# Reading a nanobody interface, one substitution at a time

We begin with a nanobody of 122 residues that has no reliably predicted position on its target, a bacterial periplasmic or secreted lipoprotein, or possibly one domain of it. All structures and binding changes here are computed, with none measured at the bench.

Target: MSQLPSVTGRQVIADLGKVGFEVARIRGSHHILIHSDQRRTVVPMHSGETIGRGLLTQILRDCQITRNEFRSLL

Starting nanobody: DVQLVESGGGLVQPGGSLRLSCAASGFTSSDGVMGWFRQAPGKEREFIGAIFLSKGIKFYAVSVKGRFTISRDNSKNTLYLQMNSLRPEDTAVYYCAASDVVRMKESYFKYWGQGTLVTVSS

Structure prediction before any mutation:
């Protein structure tokens, strides 16, 4: 199984932007990202903090992006 | 000066396959994106899939993942779309597009081909 990278919320948002996810709404630290094909996810944006591995797994599942595909965006 | 020319469209029965080609000329970006879009009658243009040119990494829309495959022949500057297990809802005009930036969103694609019609019908 591919190892998940250690990334911040800011990095996740930037990399998902490369494949068409854009911030549609911000509620507190929670950035809601939507793709034109209706895929959506929520990314918490906390200064300097990395996303927990469980949450990152769920974000990638929401986006239907494999761990290897995500690592390639970095 | 950039031209994209699609070919390979046609009539095919459900369950069939087609391979589309996109010959690119004048597009020399090594760090951009090439991809495929389609537009069915009466619908908005839809992203199908694309390839990041520098790393060769491919992304697909959920509606075609597992059935369509993008490939590229760098020596011929040609992008391909292999379409398998075609369904009536795949009927559309298919467009090749290219971007100088590392973004797959439609608004970032600067160069577009004329389109090639694919009809999936019994």
């Amino acid at each position: 199984m591919s190892q998940l990278p250690s990334v911040t919320g800011r990095q996740v948002i930037a990399d998902l932007g490369k494949v068409g996810f854009e911030v549609a709404r911000i509620r507190g630290s929670h950035h809601i990202l939507i793709h034109s094909d209706q895929r959506r996810t929520v990314v918490p944006m906390h200064s300097g903090e990395t996303i927990g591995r469980g949450l990152l797994t769920q974000i990638l599942r929401d986006c239907q992006i494999t761990r290897n595909e995500f690592r390639s965006l970095l | 000066d950039v031209q994209l020319v699609e070919s390979g469209g046609g009539l095919v029965q459900p369950g069939g396959s087609l391979r589309l080609s996109c010959a690119a000329s004048g597009f020399t970006s090594s760090d951009g994106v090439m991809g495929w879009f389609r537009q069915a009658p009466g619908k908005e243009r839809e992203f199908i899939g694309a390839i990041f040119l520098s790393k060769g990494i491919k992304f697909y829309a959920v509606s075609v993942k597992g059935r369509f495959t993008i490939s590229r022949d760098n020596s011929k500057n040609t992008l391909y779309l292999q379409m398998n297990s075609l369904r009536p809802e795949d009927t559309a005009v298919y467009y090749c597009a290219a971007s100088d930036v590392v973004r797959m969103k439609e608004s970032y694609f600067k160069y577009w081909g004329q389109g090639t019609l694919v009809t999936v019908s019994s």

Residues are numbered sequentially along each chain, without an antibody numbering scheme. Each design is compared with the parent sequence, the best one so far.

## The CDR2 loop

Does predicted binding rise after K55Y, which trades a flexible, positive side chain in the binder's CDR2 for an aromatic ring? Without a trustworthy pose, we cannot assign contacts to K55 or any other starting residue.

Prediction: No, it falls. The placement remains uncertain, so contacts cannot explain the loss.

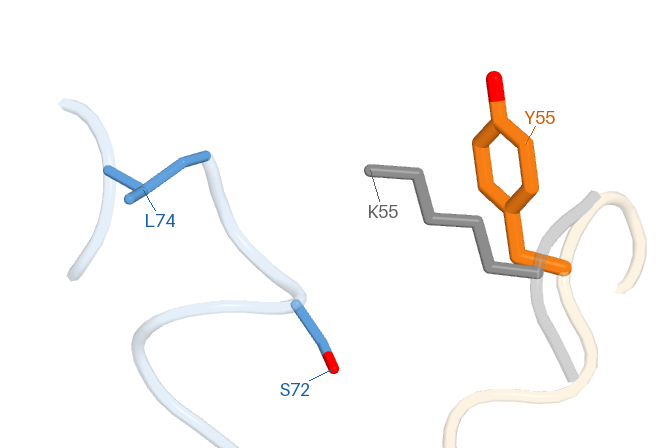
K55Y beside target S72 and L74, with the old side chain in gray, the new one in orange and target residues in blue. These views use one predicted model apiece and draw its polar contacts as dashes; the discussion ignores those that don't recur across predictions.

Does modelled binding get worse or better with F52I/F59R, which replaces two CDR2 rings with a branched hydrocarbon and a positive charge?

Prediction: Worse, most likely. No clear pose emerges, and we cannot divide the blame between the substitutions.

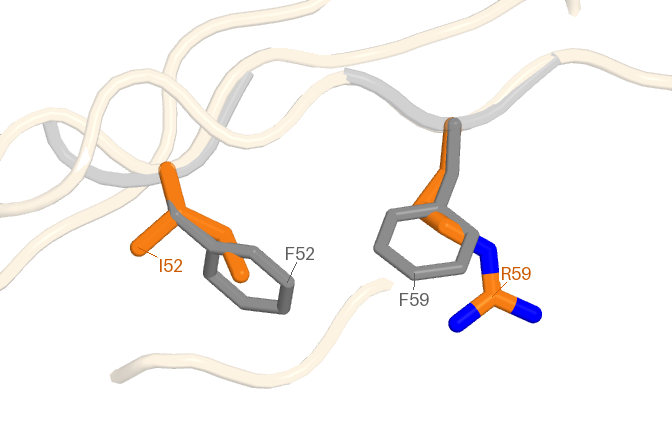
F52I/F59R, with the old binder laid onto the new pose and no target residue near enough to draw.

Does F59V, which keeps the position hydrophobic but makes it smaller, show enhanced predicted affinity over the parent sequence?

Prediction: No, diminished. The binder still has no definite position, but the result suggests that hydrophobicity alone is not enough here.

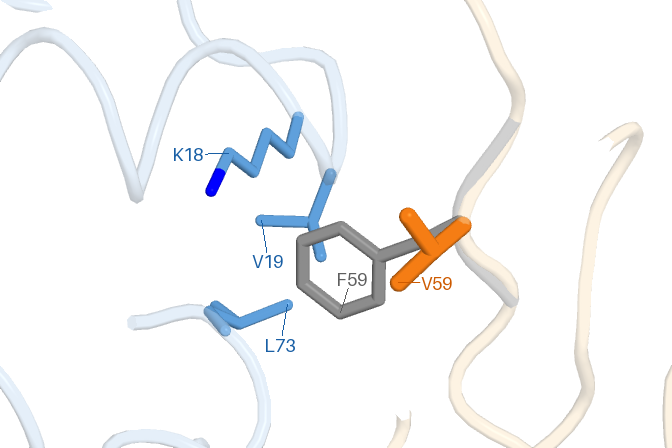
F59V with target K18, V19 and L73, the old binder laid onto the new pose.

Can you tell whether I57Q/F59Y, adding an amide and a hydroxyl to CDR2, improves the computed affinity?

Prediction: No, affinity drops. With paired substitutions and no dependable pose, the cause stays open.

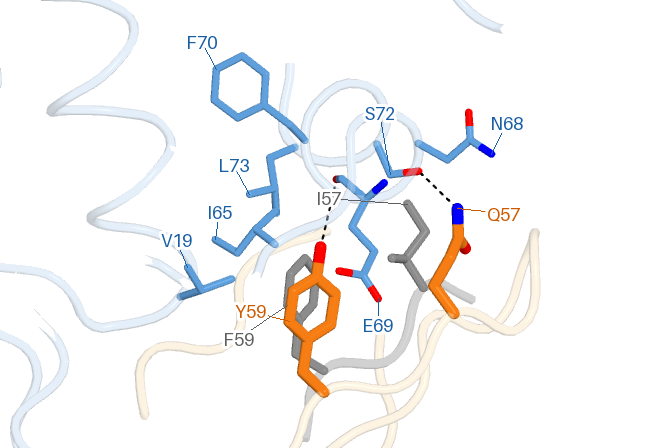
I57Q/F59Y with target V19, I65, N68, E69, F70, S72 and L73.

What is the expected affinity change for F52Y, which keeps the CDR2 ring and adds a hydroxyl at its tip?

Prediction: A decrease. The extra length or polarity may be unwelcome, though there is no settled interface to check this against.

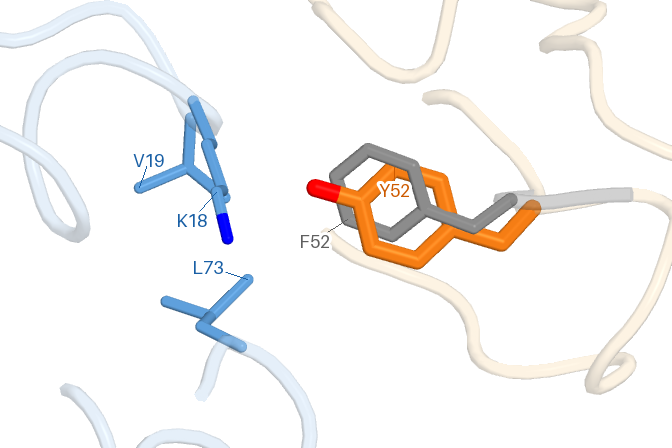
F52Y with target K18, V19 and L73.

## The CDR3 and CDR2 loops

Does predicted binding rise after R103K/M104E? In the binder's CDR3, this exchanges one positive group for another and turns a hydrophobic side chain into an acid.

Prediction: No, it falls. The pose is again too doubtful to show which substitution matters.

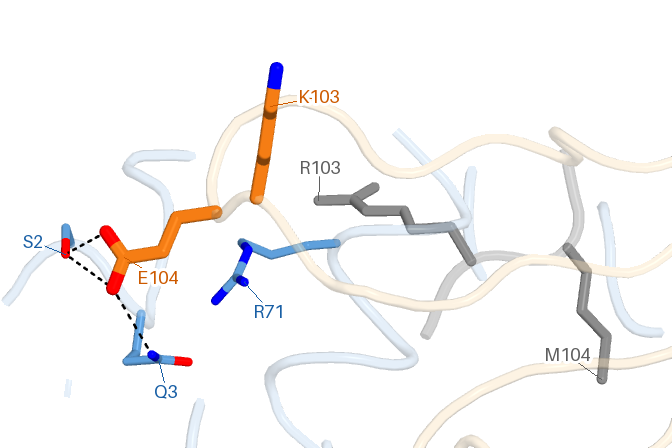
R103K/M104E with target S2, Q3 and R71, the old binder laid onto the new pose.

Is modelled binding worse or better with I57R, which puts a long, charged side chain in place of a hydrophobic one in CDR2?

Prediction: Worse, most likely. There are no reliable contacts to tell us why.

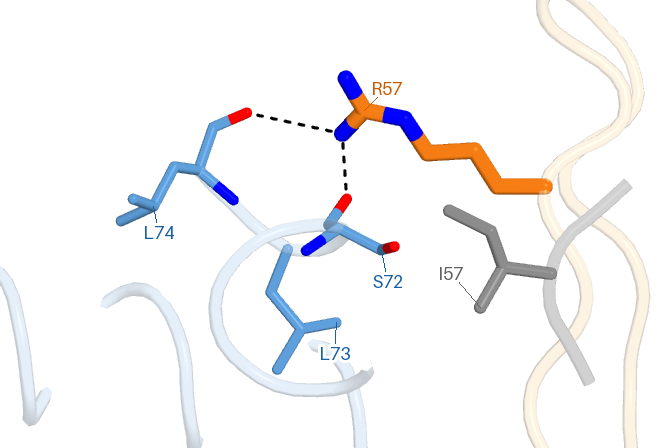
I57R with target S72, L73 and L74.

Does F52W/F59Y, enlarging two aromatic side chains in CDR2, enhance predicted affinity over the parent sequence?

Prediction: No, it is diminished. Added bulk is a possible cause, but the placement is unresolved and the two effects cannot be separated.

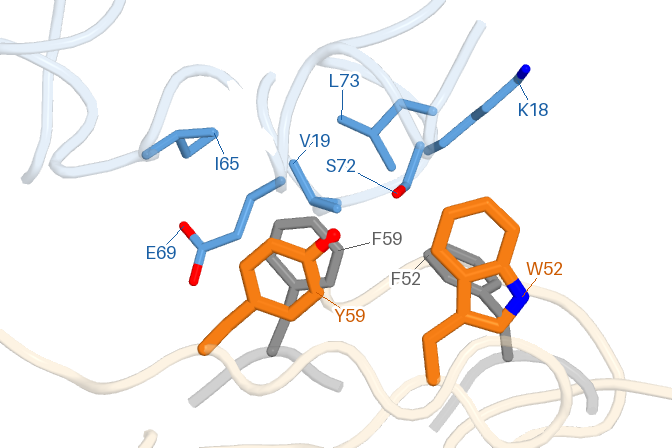
F52W/F59Y with target K18, V19, I65, E69, S72 and L73.

Would you expect I57T to improve affinity? Threonine keeps the branching of this CDR2 isoleucine, but is shorter and carries a hydroxyl.

Prediction: Yes, affinity improves. The binder now takes a credible pose, with its T57 resting against target S72 and forming a hydrogen bond to it. A short polar side chain plausibly suits this small polar partner better than isoleucine or the much longer arginine and glutamine. I57T enters the parent sequence.

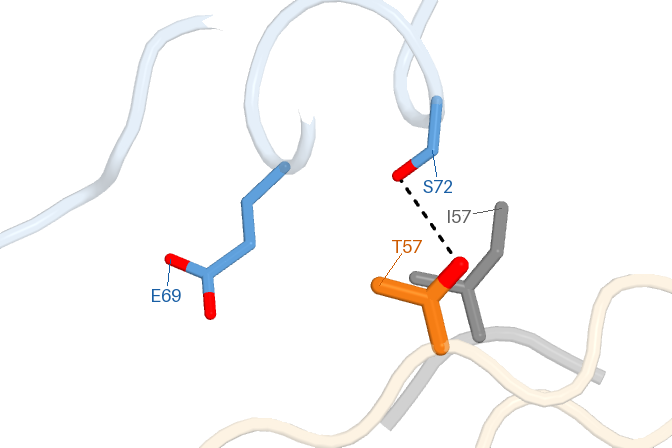
I57T with target E69 and S72.

What affinity change do you expect from F59Y alone? In the parent sequence, binder F59 lies against target V19, I65, E69 and L73.

Prediction: A large decrease. The defined pose is lost. The patch is mostly hydrophobic, so the added hydroxyl may crowd it or be buried without a good partner. Together with the earlier loss for valine, this suggests a need for a full, nonpolar ring.

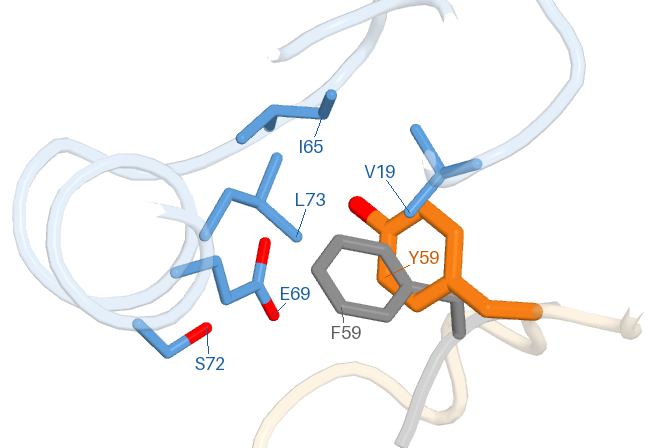
F59Y with target V19, I65, E69, S72 and L73.

Does modelled binding get worse or better with F52L/T57S? Binder F52 contacts target K18, V19 and L73, while binder T57 touches and hydrogen bonds to target S72.

Prediction: Better, most likely. L52 now leans on target S72, and S57 keeps the hydrogen bond. Elsewhere, binder V102 meets target K18, while binder F59 loses contact with target I65. Smaller side chains may let the loops settle more comfortably, though neither substitution can take the credit alone. Both are carried forward.

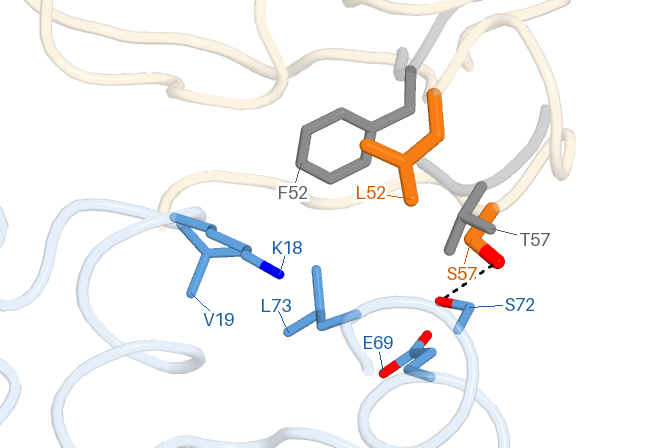
F52L/T57S with target K18, V19, E69, S72 and L73.

Does K58A show enhanced predicted affinity over this parent sequence? It cuts back a CDR2 lysine that only grazes target E69.

Prediction: Yes, enhanced. A58 also makes little contact with E69, and the gains appear in the binder's framework: F47 meets target H35, and the backbone of Y60 hydrogen bonds to target R39. Removing the long side chain may allow a small shift of the binder, though local contacts do not explain the gain. K58A joins the parent sequence.

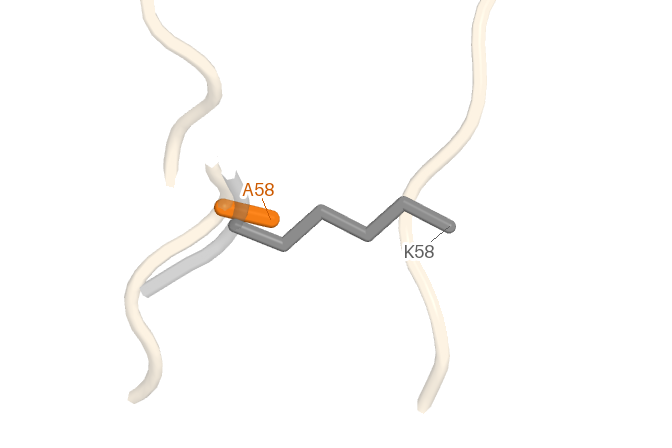
K58A, with no target residue near enough to draw.

## CDR3 and the target surface around K18

Can you tell whether R103D improves the computed affinity? Binder R103 sits against target G17, hydrogen bonds to its backbone and forms a salt bridge with target E22.

Prediction: No, affinity drops sharply. The binder can no longer be placed reliably. Aspartate cannot donate the hydrogen bonds that arginine offers, and its negative charge probably repels E22.

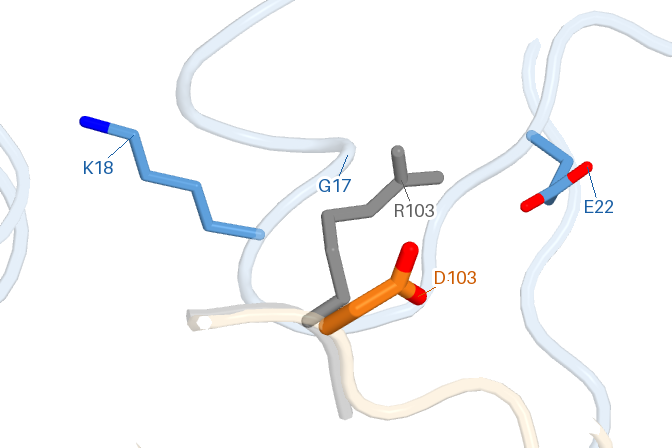
R103D with target G17, K18 and E22, the variant laid onto the earlier design's pose.

What is the expected affinity change for M104F? Binder M104 presses against target V19, and its backbone hydrogen bonds to the backbone of target K18.

Prediction: A large decrease. F104 keeps both interactions, but the binder's framework loses the packing of F47 against target H35 and the backbone hydrogen bonds from Y60 to target R39 and from V62 to target D37. A rigid ring may tilt the binder where flexible methionine adapts. Notice that a substitution can preserve its own contacts and still cost others.

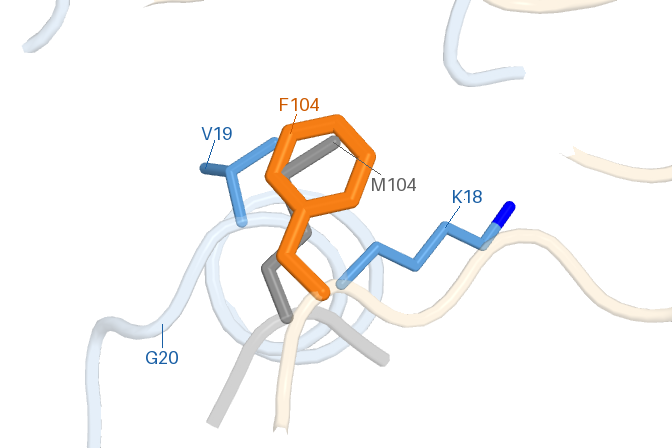
M104F with target K18, V19 and G20.

Does predicted binding rise after V102G, which removes a binder side chain that rests on target K18?

Prediction: No, it falls. G102 scarcely reaches K18, and binder L52 loses its contact with target S72. The likely causes are poorer packing and a more mobile loop.

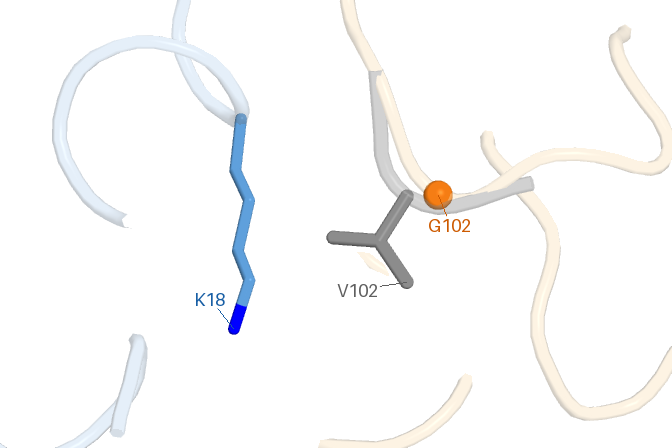
V102G with target K18.

## The CDR1 loop

Is modelled binding worse or better with V33A? Binder V33 makes no consistent contact with the target.

Prediction: Worse, most likely. A33 makes none either, yet binder L52 comes away from target S72. Valine may support CDR2 from within the nanobody, although direct contacts with the target cannot establish this.

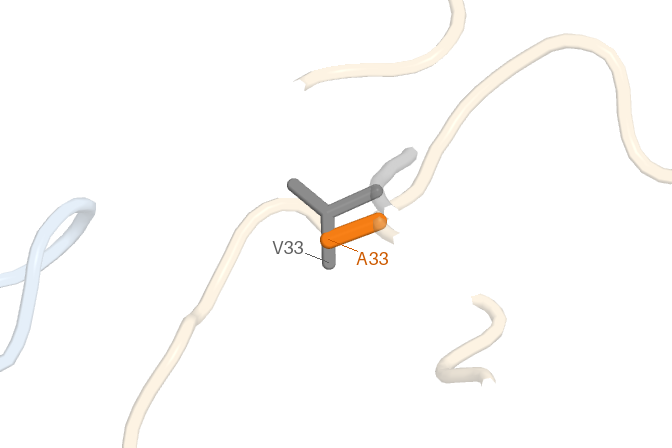
V33A, with no target residue near enough to draw.

## The whole interface

The best design overall carries F52L/I57S/K58A relative to the start. It is predicted to bind far better than the starting nanobody, with moderate confidence in the modelled interface.

Its sequence: DVQLVESGGGLVQPGGSLRLSCAASGFTSSDGVMGWFRQAPGKEREFIGAILLSKGSAFYAVSVKGRFTISRDNSKNTLYLQMNSLRPEDTAVYYCAASDVVRMKESYFKYWGQGTLVTVSS

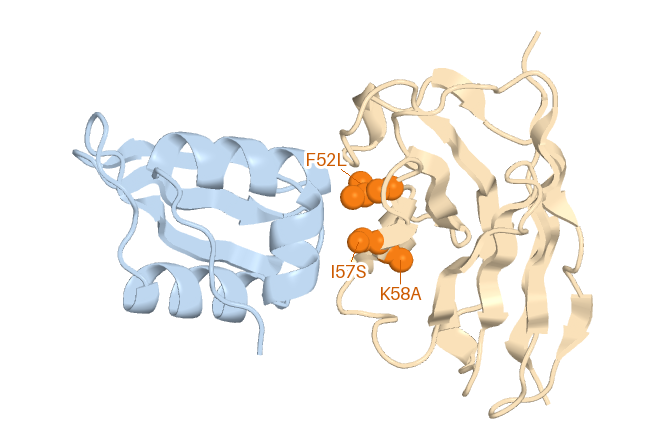
The whole final complex, with the target in pale blue, the binder in pale orange and the F52L/I57S/K58A side chains as orange spheres.

So what does this target want from a binder? In CDR2, the predictions favor phenylalanine at 59, which in the final model covers target V19, I65, E69 and L73. They favor a small hydroxyl side chain at 57 to hydrogen bond with target S72, and alanine over lysine at 58. Leucine at 52, tested only alongside S57, fits against target S72 and L73, while binder K55 hydrogen bonds to the backbone of target S72.

In CDR3, they favor valine at 102 against target K18, arginine at 103 against target G17 and E22, and flexible methionine at 104 on target V19. Binder K105 also forms a salt bridge with target E22. The framework contributes at positions that were never varied: F47 meets target H35, the backbones of Y60 and V62 bond to target R39 and D37 respectively, and K65 bonds to the backbone of target Q64.

The predictions argue against tyrosine at binder positions 52, 55 or 59, an acid at 103, a rigid ring at 104, and smaller side chains at 33, 59 or 102.